Student: The target is an acyl carrier protein from Streptomyces.

Its sequence is: MTSSLFPHLVSELEQAFGIDREAASPDTTIEALGLDSLALLELVARYEDEHGAELPDEAESQLGTTSTLTDICAVLERSLPQARESARTADGTPS

The starting minibinder is: NEEVTEKEVEELFDALEKRFEERFEELRIKFLKKNPDGDEDEFRKLVKKNYRRLKRLFKLLVKDNDASEDRLKDDVDDDVERFLDRFAAELQ

Tutor: Every structure we discuss, and every gain, loss or lack of change in binding, is a computational estimate rather than a measurement.

Student: Does the binder mutation L57F favour or disfavour binding?

Tutor: It is predicted to disfavour binding strongly. Leu57, on the binder's second helix, rests against the target's Ser37, Leu38 and Leu41. With phenylalanine there, no reliable bound structure emerges. Both side chains are hydrophobic, so the likely trouble is fitting a larger, rigid ring into the space. The starting design remains the current lead.

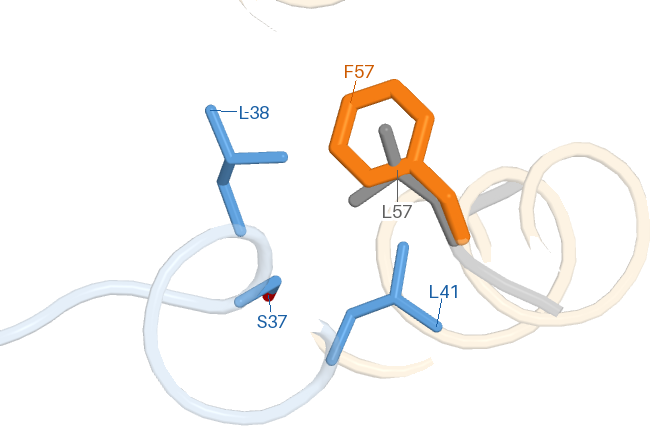
L57F beside target Ser37, Leu38 and Leu41, with the old side chain in gray, the new one in orange and target residues in blue. Throughout, dashed lines are the polar contacts of just the one model drawn; the discussion ignores those that don't recur across predictions.

Student: My colleague thinks the D79E mutant binds more poorly than the current lead. Is that so?

Tutor: Yes, the prediction is far poorer, so Asp79 stays. It sits on the binder's third helix, close to the like charge of target Asp36, and the mutant cannot be placed on the target with confidence. Glutamate keeps the negative charge on a longer arm, which may bring the repulsion closer.

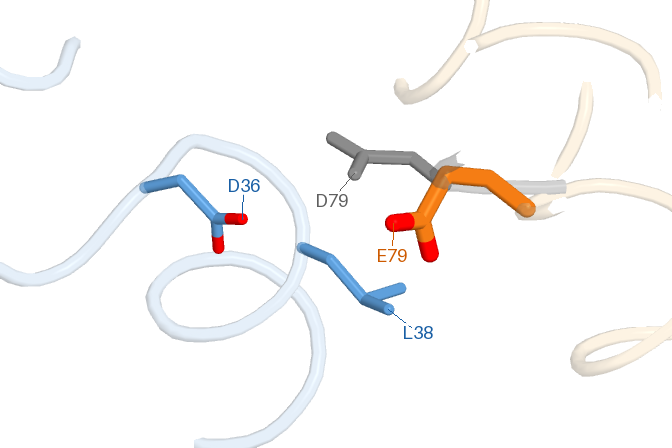
D79E with target Asp36 and Leu38.

Student: True or false: R82L changes binding very little.

Tutor: False; predicted binding deteriorates sharply, and the mutation is dropped. Arg82, on the third helix, forms a salt bridge with target Asp36 and leans on target Leu38. Leucine offers hydrophobic surface but cannot pair with a charge, which may be why the mutant has no dependable binding mode.

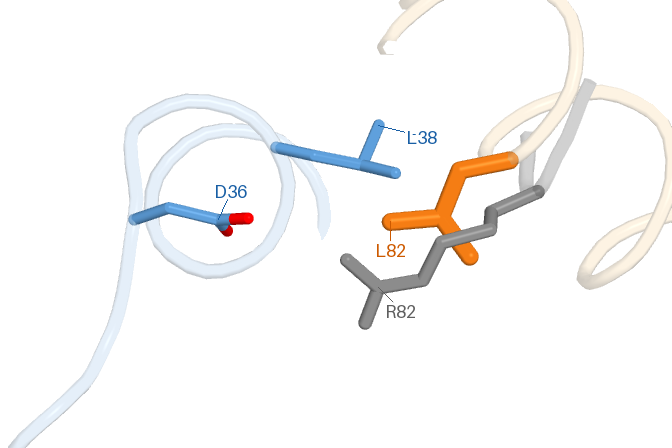
R82L with target Asp36 and Leu38.

Student: Is R56K likely to harm binding?

Tutor: Yes, it is predicted to be very harmful, so the lead is unchanged. From the second helix, Arg56 lies against the target's Leu41 and Glu60, forms salt bridges with its Glu48 and Glu60, and hydrogen bonds to its Leu55 backbone. Lysine preserves the charge, yet the complex becomes uncertain. Perhaps its slender chain covers this patch less well than arginine's broad, flat end.

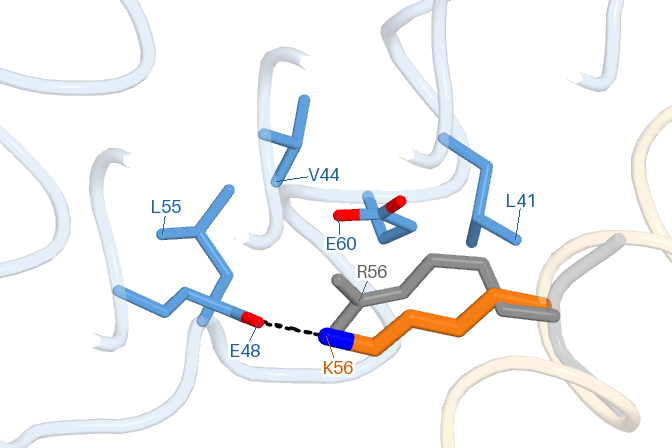
R56K among target Leu41, Val44, Glu48, Leu55 and Glu60.

Student: Is the K63H mutant a stronger binder?

Tutor: No, it is modelled as weaker and is set aside. Lys63, on the binder's second helix, hydrogen bonds to the backbone of target Ser61 and Leu63, whereas histidine keeps no consistent contact. Being shorter and mostly uncharged, it is probably less able to reach and engage those carbonyl oxygens.

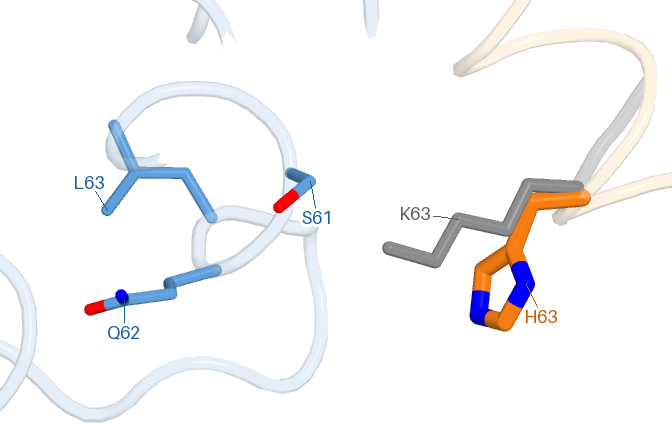
K63H near target Ser61, Gln62 and Leu63.

Student: Were the binder to carry R52F, how would it fare relative to the current lead?

Tutor: Far worse, by the prediction, so Arg52 is retained. This second-helix residue pairs with the target's Glu48 and Glu54, lies along that Glu54, and hydrogen bonds to the backbone of target Leu55. Phenylalanine can supply none of the polar interactions, a plausible reason why no convincing complex forms in the model.

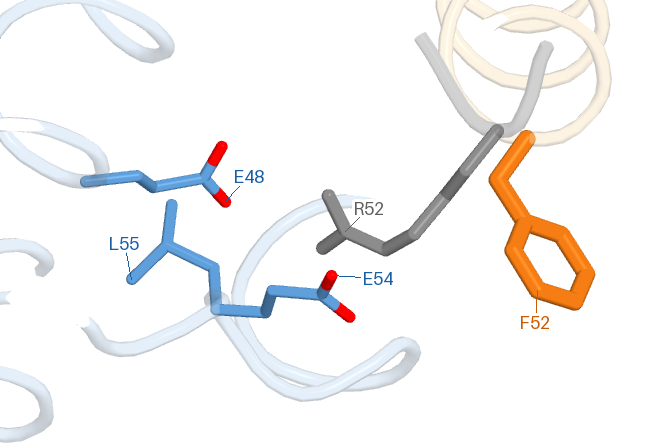
R52F with target Glu48, Glu54 and Leu55.

Student: Would you say R82Y favours binding or disfavours it?

Tutor: It heavily disfavours computed binding and is not kept. The binder's placement becomes unreliable, as with leucine here. Tyrosine can pack and donate a hydrogen bond, but neither replacement is positive, which suggests that Arg82's salt bridge to target Asp36 matters beyond its contact with target Leu38.

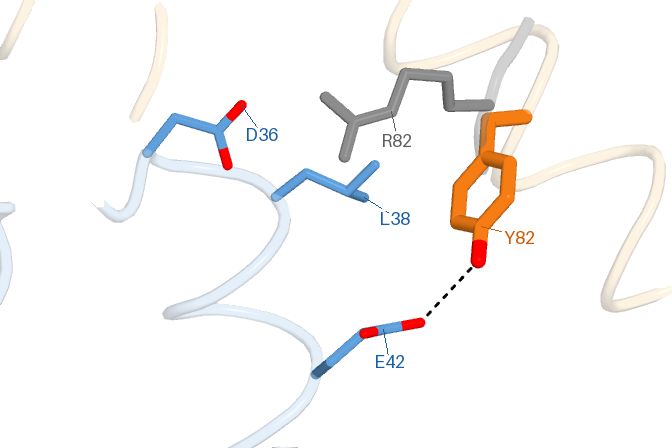
R82Y with target Asp36, Leu38 and Glu42.

Student: Is my colleague justified in expecting poorer binding from F83W?

Tutor: Yes, predicted binding is much poorer, and the lead keeps Phe83. Its ring reaches from the third helix to the target's Leu38 and Leu41. Tryptophan yields no trustworthy arrangement to inspect, but its bulkier double ring may not fit against these leucines.

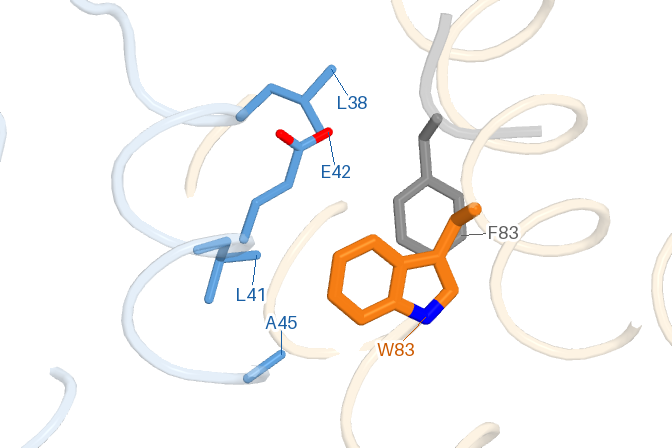
F83W beside target Leu38, Leu41, Glu42 and Ala45.

Student: True or false: L60N makes little difference to binding.

Tutor: False; modelled binding falls steeply, so Leu60 stays. On the binder's second helix, it nestles against target Ser37 and Leu40. The asparagine mutant has no well-defined position on the target. A polar amide is costly to bury without hydrogen-bond partners, and probably makes a poor neighbour for that leucine.

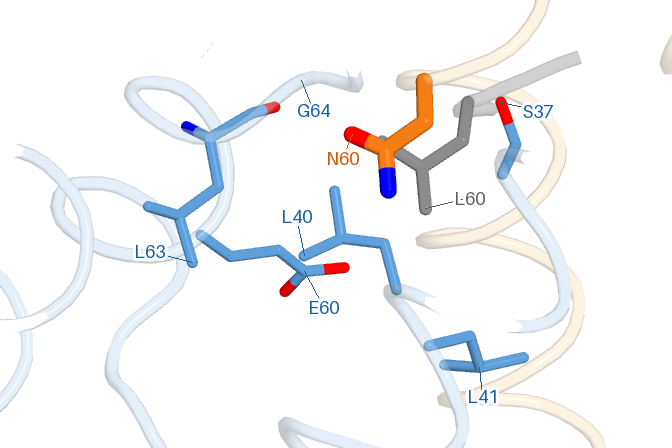
L60N amid target Ser37, Leu40, Leu41, Glu60, Leu63 and Gly64.

Student: Should I expect R53T to be harmful?

Tutor: Yes, severely so in the prediction, and it is discarded. Arg53, on the second helix, covers the target's Leu41 and Ala45, hydrogen bonds to that alanine's backbone, and forms salt bridges with target Glu48 and Asp49. With threonine the docking is in doubt, presumably because a short, neutral side chain cannot span both the hydrophobic surface and the acids beside it.

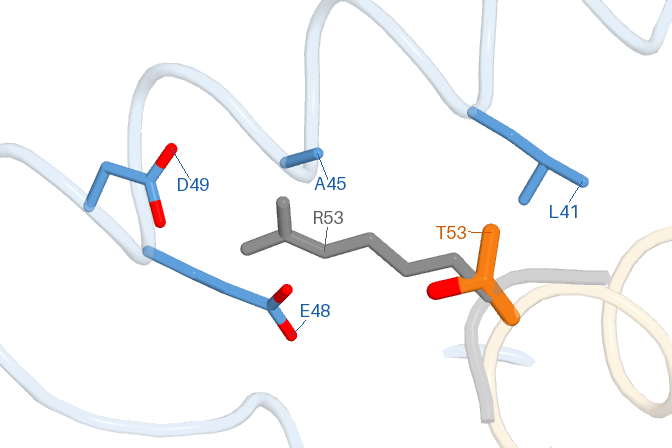
R53T with target Leu41, Ala45, Glu48 and Asp49.

Student: Does R86N make a stronger binder?

Tutor: No, it is computed to be far weaker, so Arg86 remains. This third-helix residue only grazes the target's Phe17, Leu38 and Glu42, yet the mutant gives no credible complex. Such light contacts do not explain so large a loss. Removing a positive charge near an acidic surface may contribute, as may asparagine's low preference for helices.

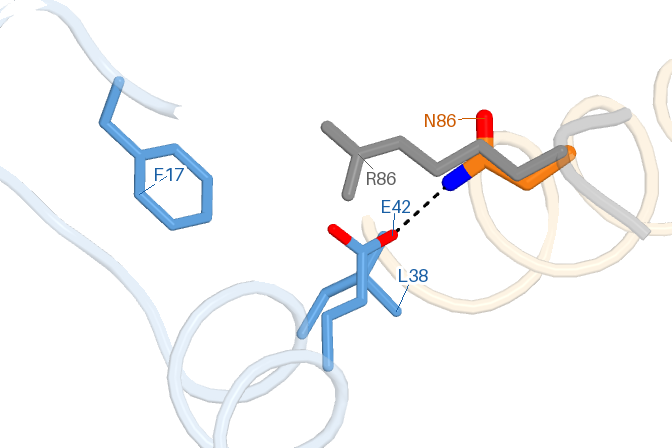
R86N near target Phe17, Leu38 and Glu42.

Student: How would a binder carrying R56F compare with the current lead?

Tutor: It is predicted to bind better, and it becomes the current lead. Phe56 gives up arginine's salt bridges to target Glu48 and Glu60 and its hydrogen bond to the target's Leu55 backbone. It still rests on target Leu41 and Glu60, and now also on target Val44 and Leu63. Elsewhere, binder Asp64 settles against target Thr65. Taken with the lysine result, this suggests that covering the hydrophobic patch matters more here than carrying a charge.

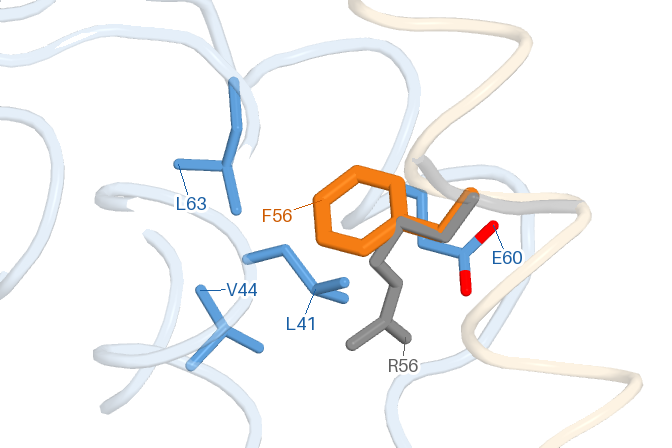
R56F with target Leu41, Val44, Glu60 and Leu63, the old binder superimposed on the new pose.

Student: On that new lead, does K45V favour or disfavour binding?

Tutor: It does neither in the prediction and is not adopted. Lys45, on the second helix, merely brushes Asp91 near the end of the target chain, and valine makes no lasting contact. There seems to be little to lose here.

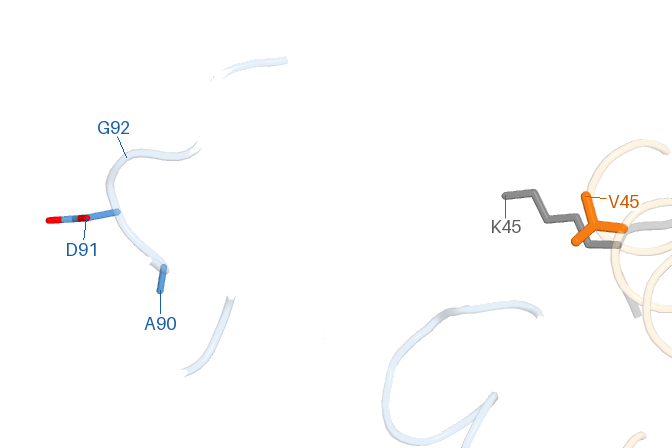
K45V with target Ala90, Asp91 and Gly92.

Student: My colleague suspects that F83I binds more poorly than the current lead. What is your opinion?

Tutor: The prediction agrees with your colleague, so Phe83 stays. Isoleucine still touches target Leu41 but loses target Leu38, and binder Glu90 now lies near the like charge of target Asp49. Since the larger tryptophan also fares badly, phenylalanine appears to have a size and shape suited to spanning the leucines.

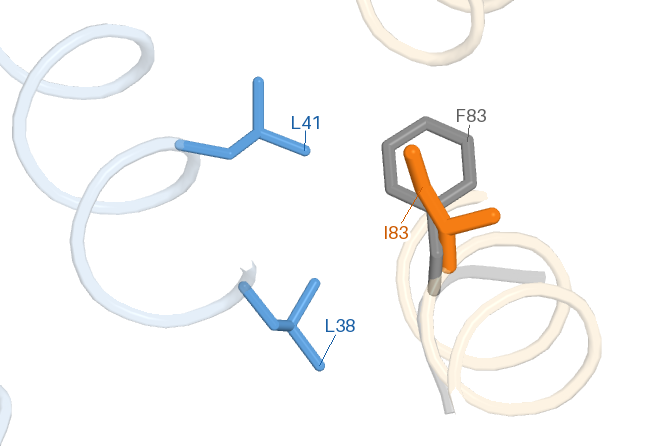
F83I against target Leu38 and Leu41.

Student: True or false: E69L leaves binding much as it is.

Tutor: True, as modelled, and the lead is unchanged. Neither glutamate nor leucine at this third-helix position holds a contact with the target, which probably explains why even losing a charge matters so little.

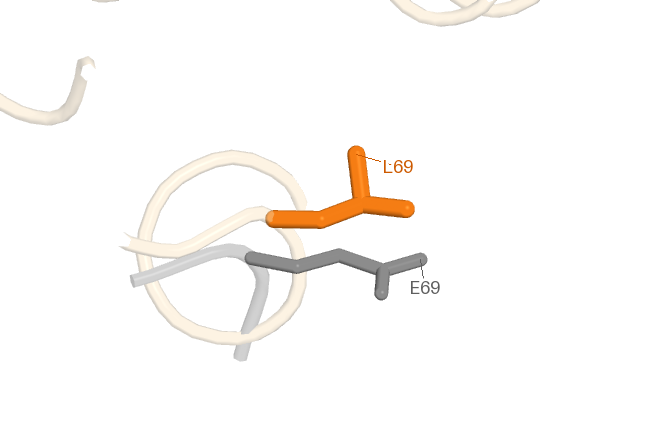
E69L, with no target residue close enough to draw.

Student: Is F87L likely to hurt binding?

Tutor: No, it is predicted to help, and it joins R56F in the current lead. Neither Phe87 nor Leu87, on the third helix, is in steady contact with the target, so the contacts do not explain the gain. Leucine might alter how the binder's own helices sit together, but that is conjecture.

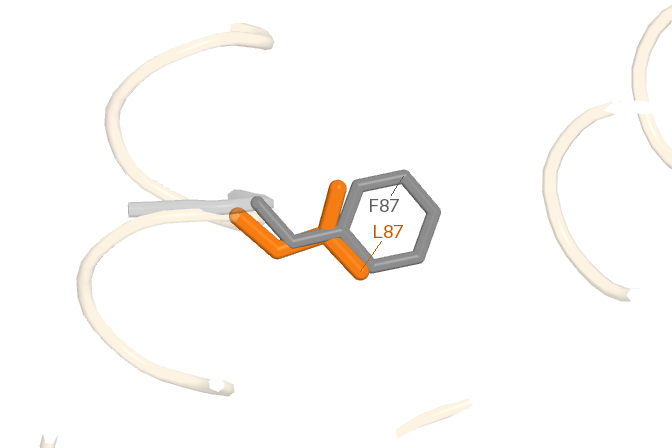
F87L, with no target residue within drawing range.

Student: Does the D64E mutant bind more strongly?

Tutor: No, it is expected to bind about as well, and Asp64 is kept. In the current lead this second-helix residue hydrogen bonds to target Ser37 and Thr65 and also sits against that threonine. Glutamate retains only the bond to the serine, suggesting that the threonine contacts are dispensable in this exchange.

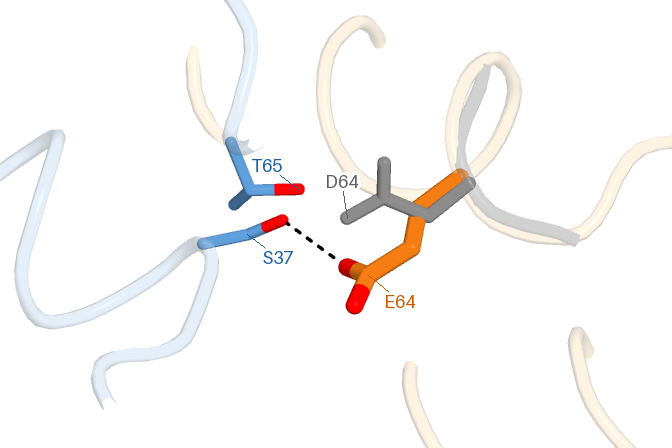
D64E with target Ser37 and Thr65.

Student: If the binder carried L16I, how would it fare?

Tutor: On par with the current lead, by the prediction, so it is not carried forward. Position 16 is on the binder's first helix, where neither side chain engages the target consistently. The fold presumably tolerates either of these similar hydrophobic residues.

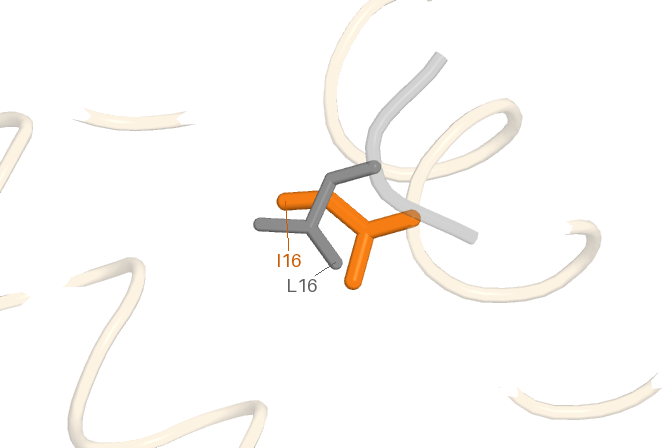
L16I, with no target residue near enough to show.

Student: Is L32F favourable or unfavourable for binding?

Tutor: Neither; computed binding is about the same, and Leu32 stays. This first-helix position has no persistent target contact before or after. Binder Arg53 regains a hydrogen bond to the backbone of target Ala45, without an evident benefit.

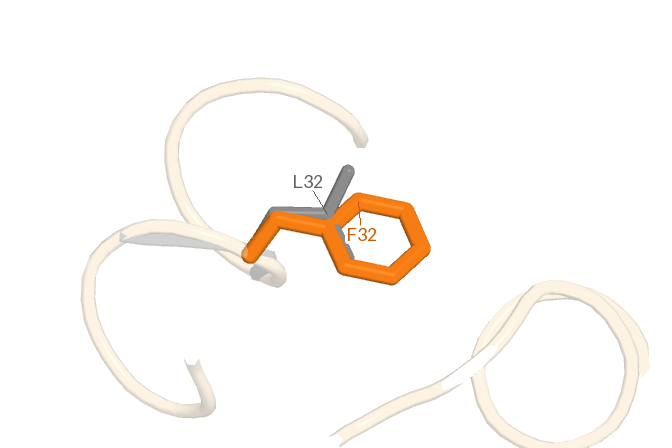
L32F, with the old binder superimposed on the new pose and no target residue close enough to draw.

Student: Which design comes out best overall?

Tutor: The one carrying R56F and F87L. It is predicted to bind far better than the starting design, and its interface is modelled with confidence.

Its sequence is: NEEVTEKEVEELFDALEKRFEERFEELRIKFLKKNPDGDEDEFRKLVKKNYRRLKFLFKLLVKDNDASEDRLKDDVDDDVERFLDRLAAELQ

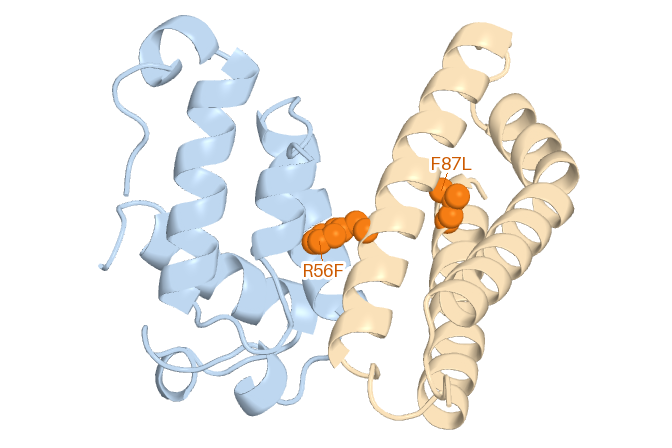
The whole final complex, with the target in pale blue, the binder in pale orange and the side chains changed by R56F and F87L as orange spheres.

Student: What does this target want from a binder?

Tutor: The predictions favour a closely fitted hydrophobic centre bordered by positive side chains, presented by the binder's second and third helices. Binder Leu57, Leu60 and Phe83 cover the target's Leu38, Leu40 and Leu41, while binder Leu61 meets target Ser37. Phenylalanine at binder position 56 extends the cover to target Val44 and Leu63.

Around that centre, long basic residues meet the target's acids. In the final model, binder Arg52 pairs with target Glu48, Glu54 and Glu60, binder Arg53 with target Glu48 and Asp49, binder Arg82 with target Asp36, and binder Arg86 with target Glu42. Binder Lys49 also pairs with target Asp49, though no mutant tests it. Lysine is preferred to histidine at binder position 63, where it reaches the target backbone, and either aspartate or glutamate serves at 64. Leucine is favoured over phenylalanine at 87, for reasons the contacts leave open.

The predictions argue against neutral replacements for the binder's arginines at 52, 53, 82 and 86, extra bulk at 57 or 83, a smaller side chain at 83, and a polar one at 60. Even changes that preserve charge, such as R56K and D79E, can be very costly in the models, whereas the mutations tried at binder positions 16, 32, 45 and 69 make little predicted difference.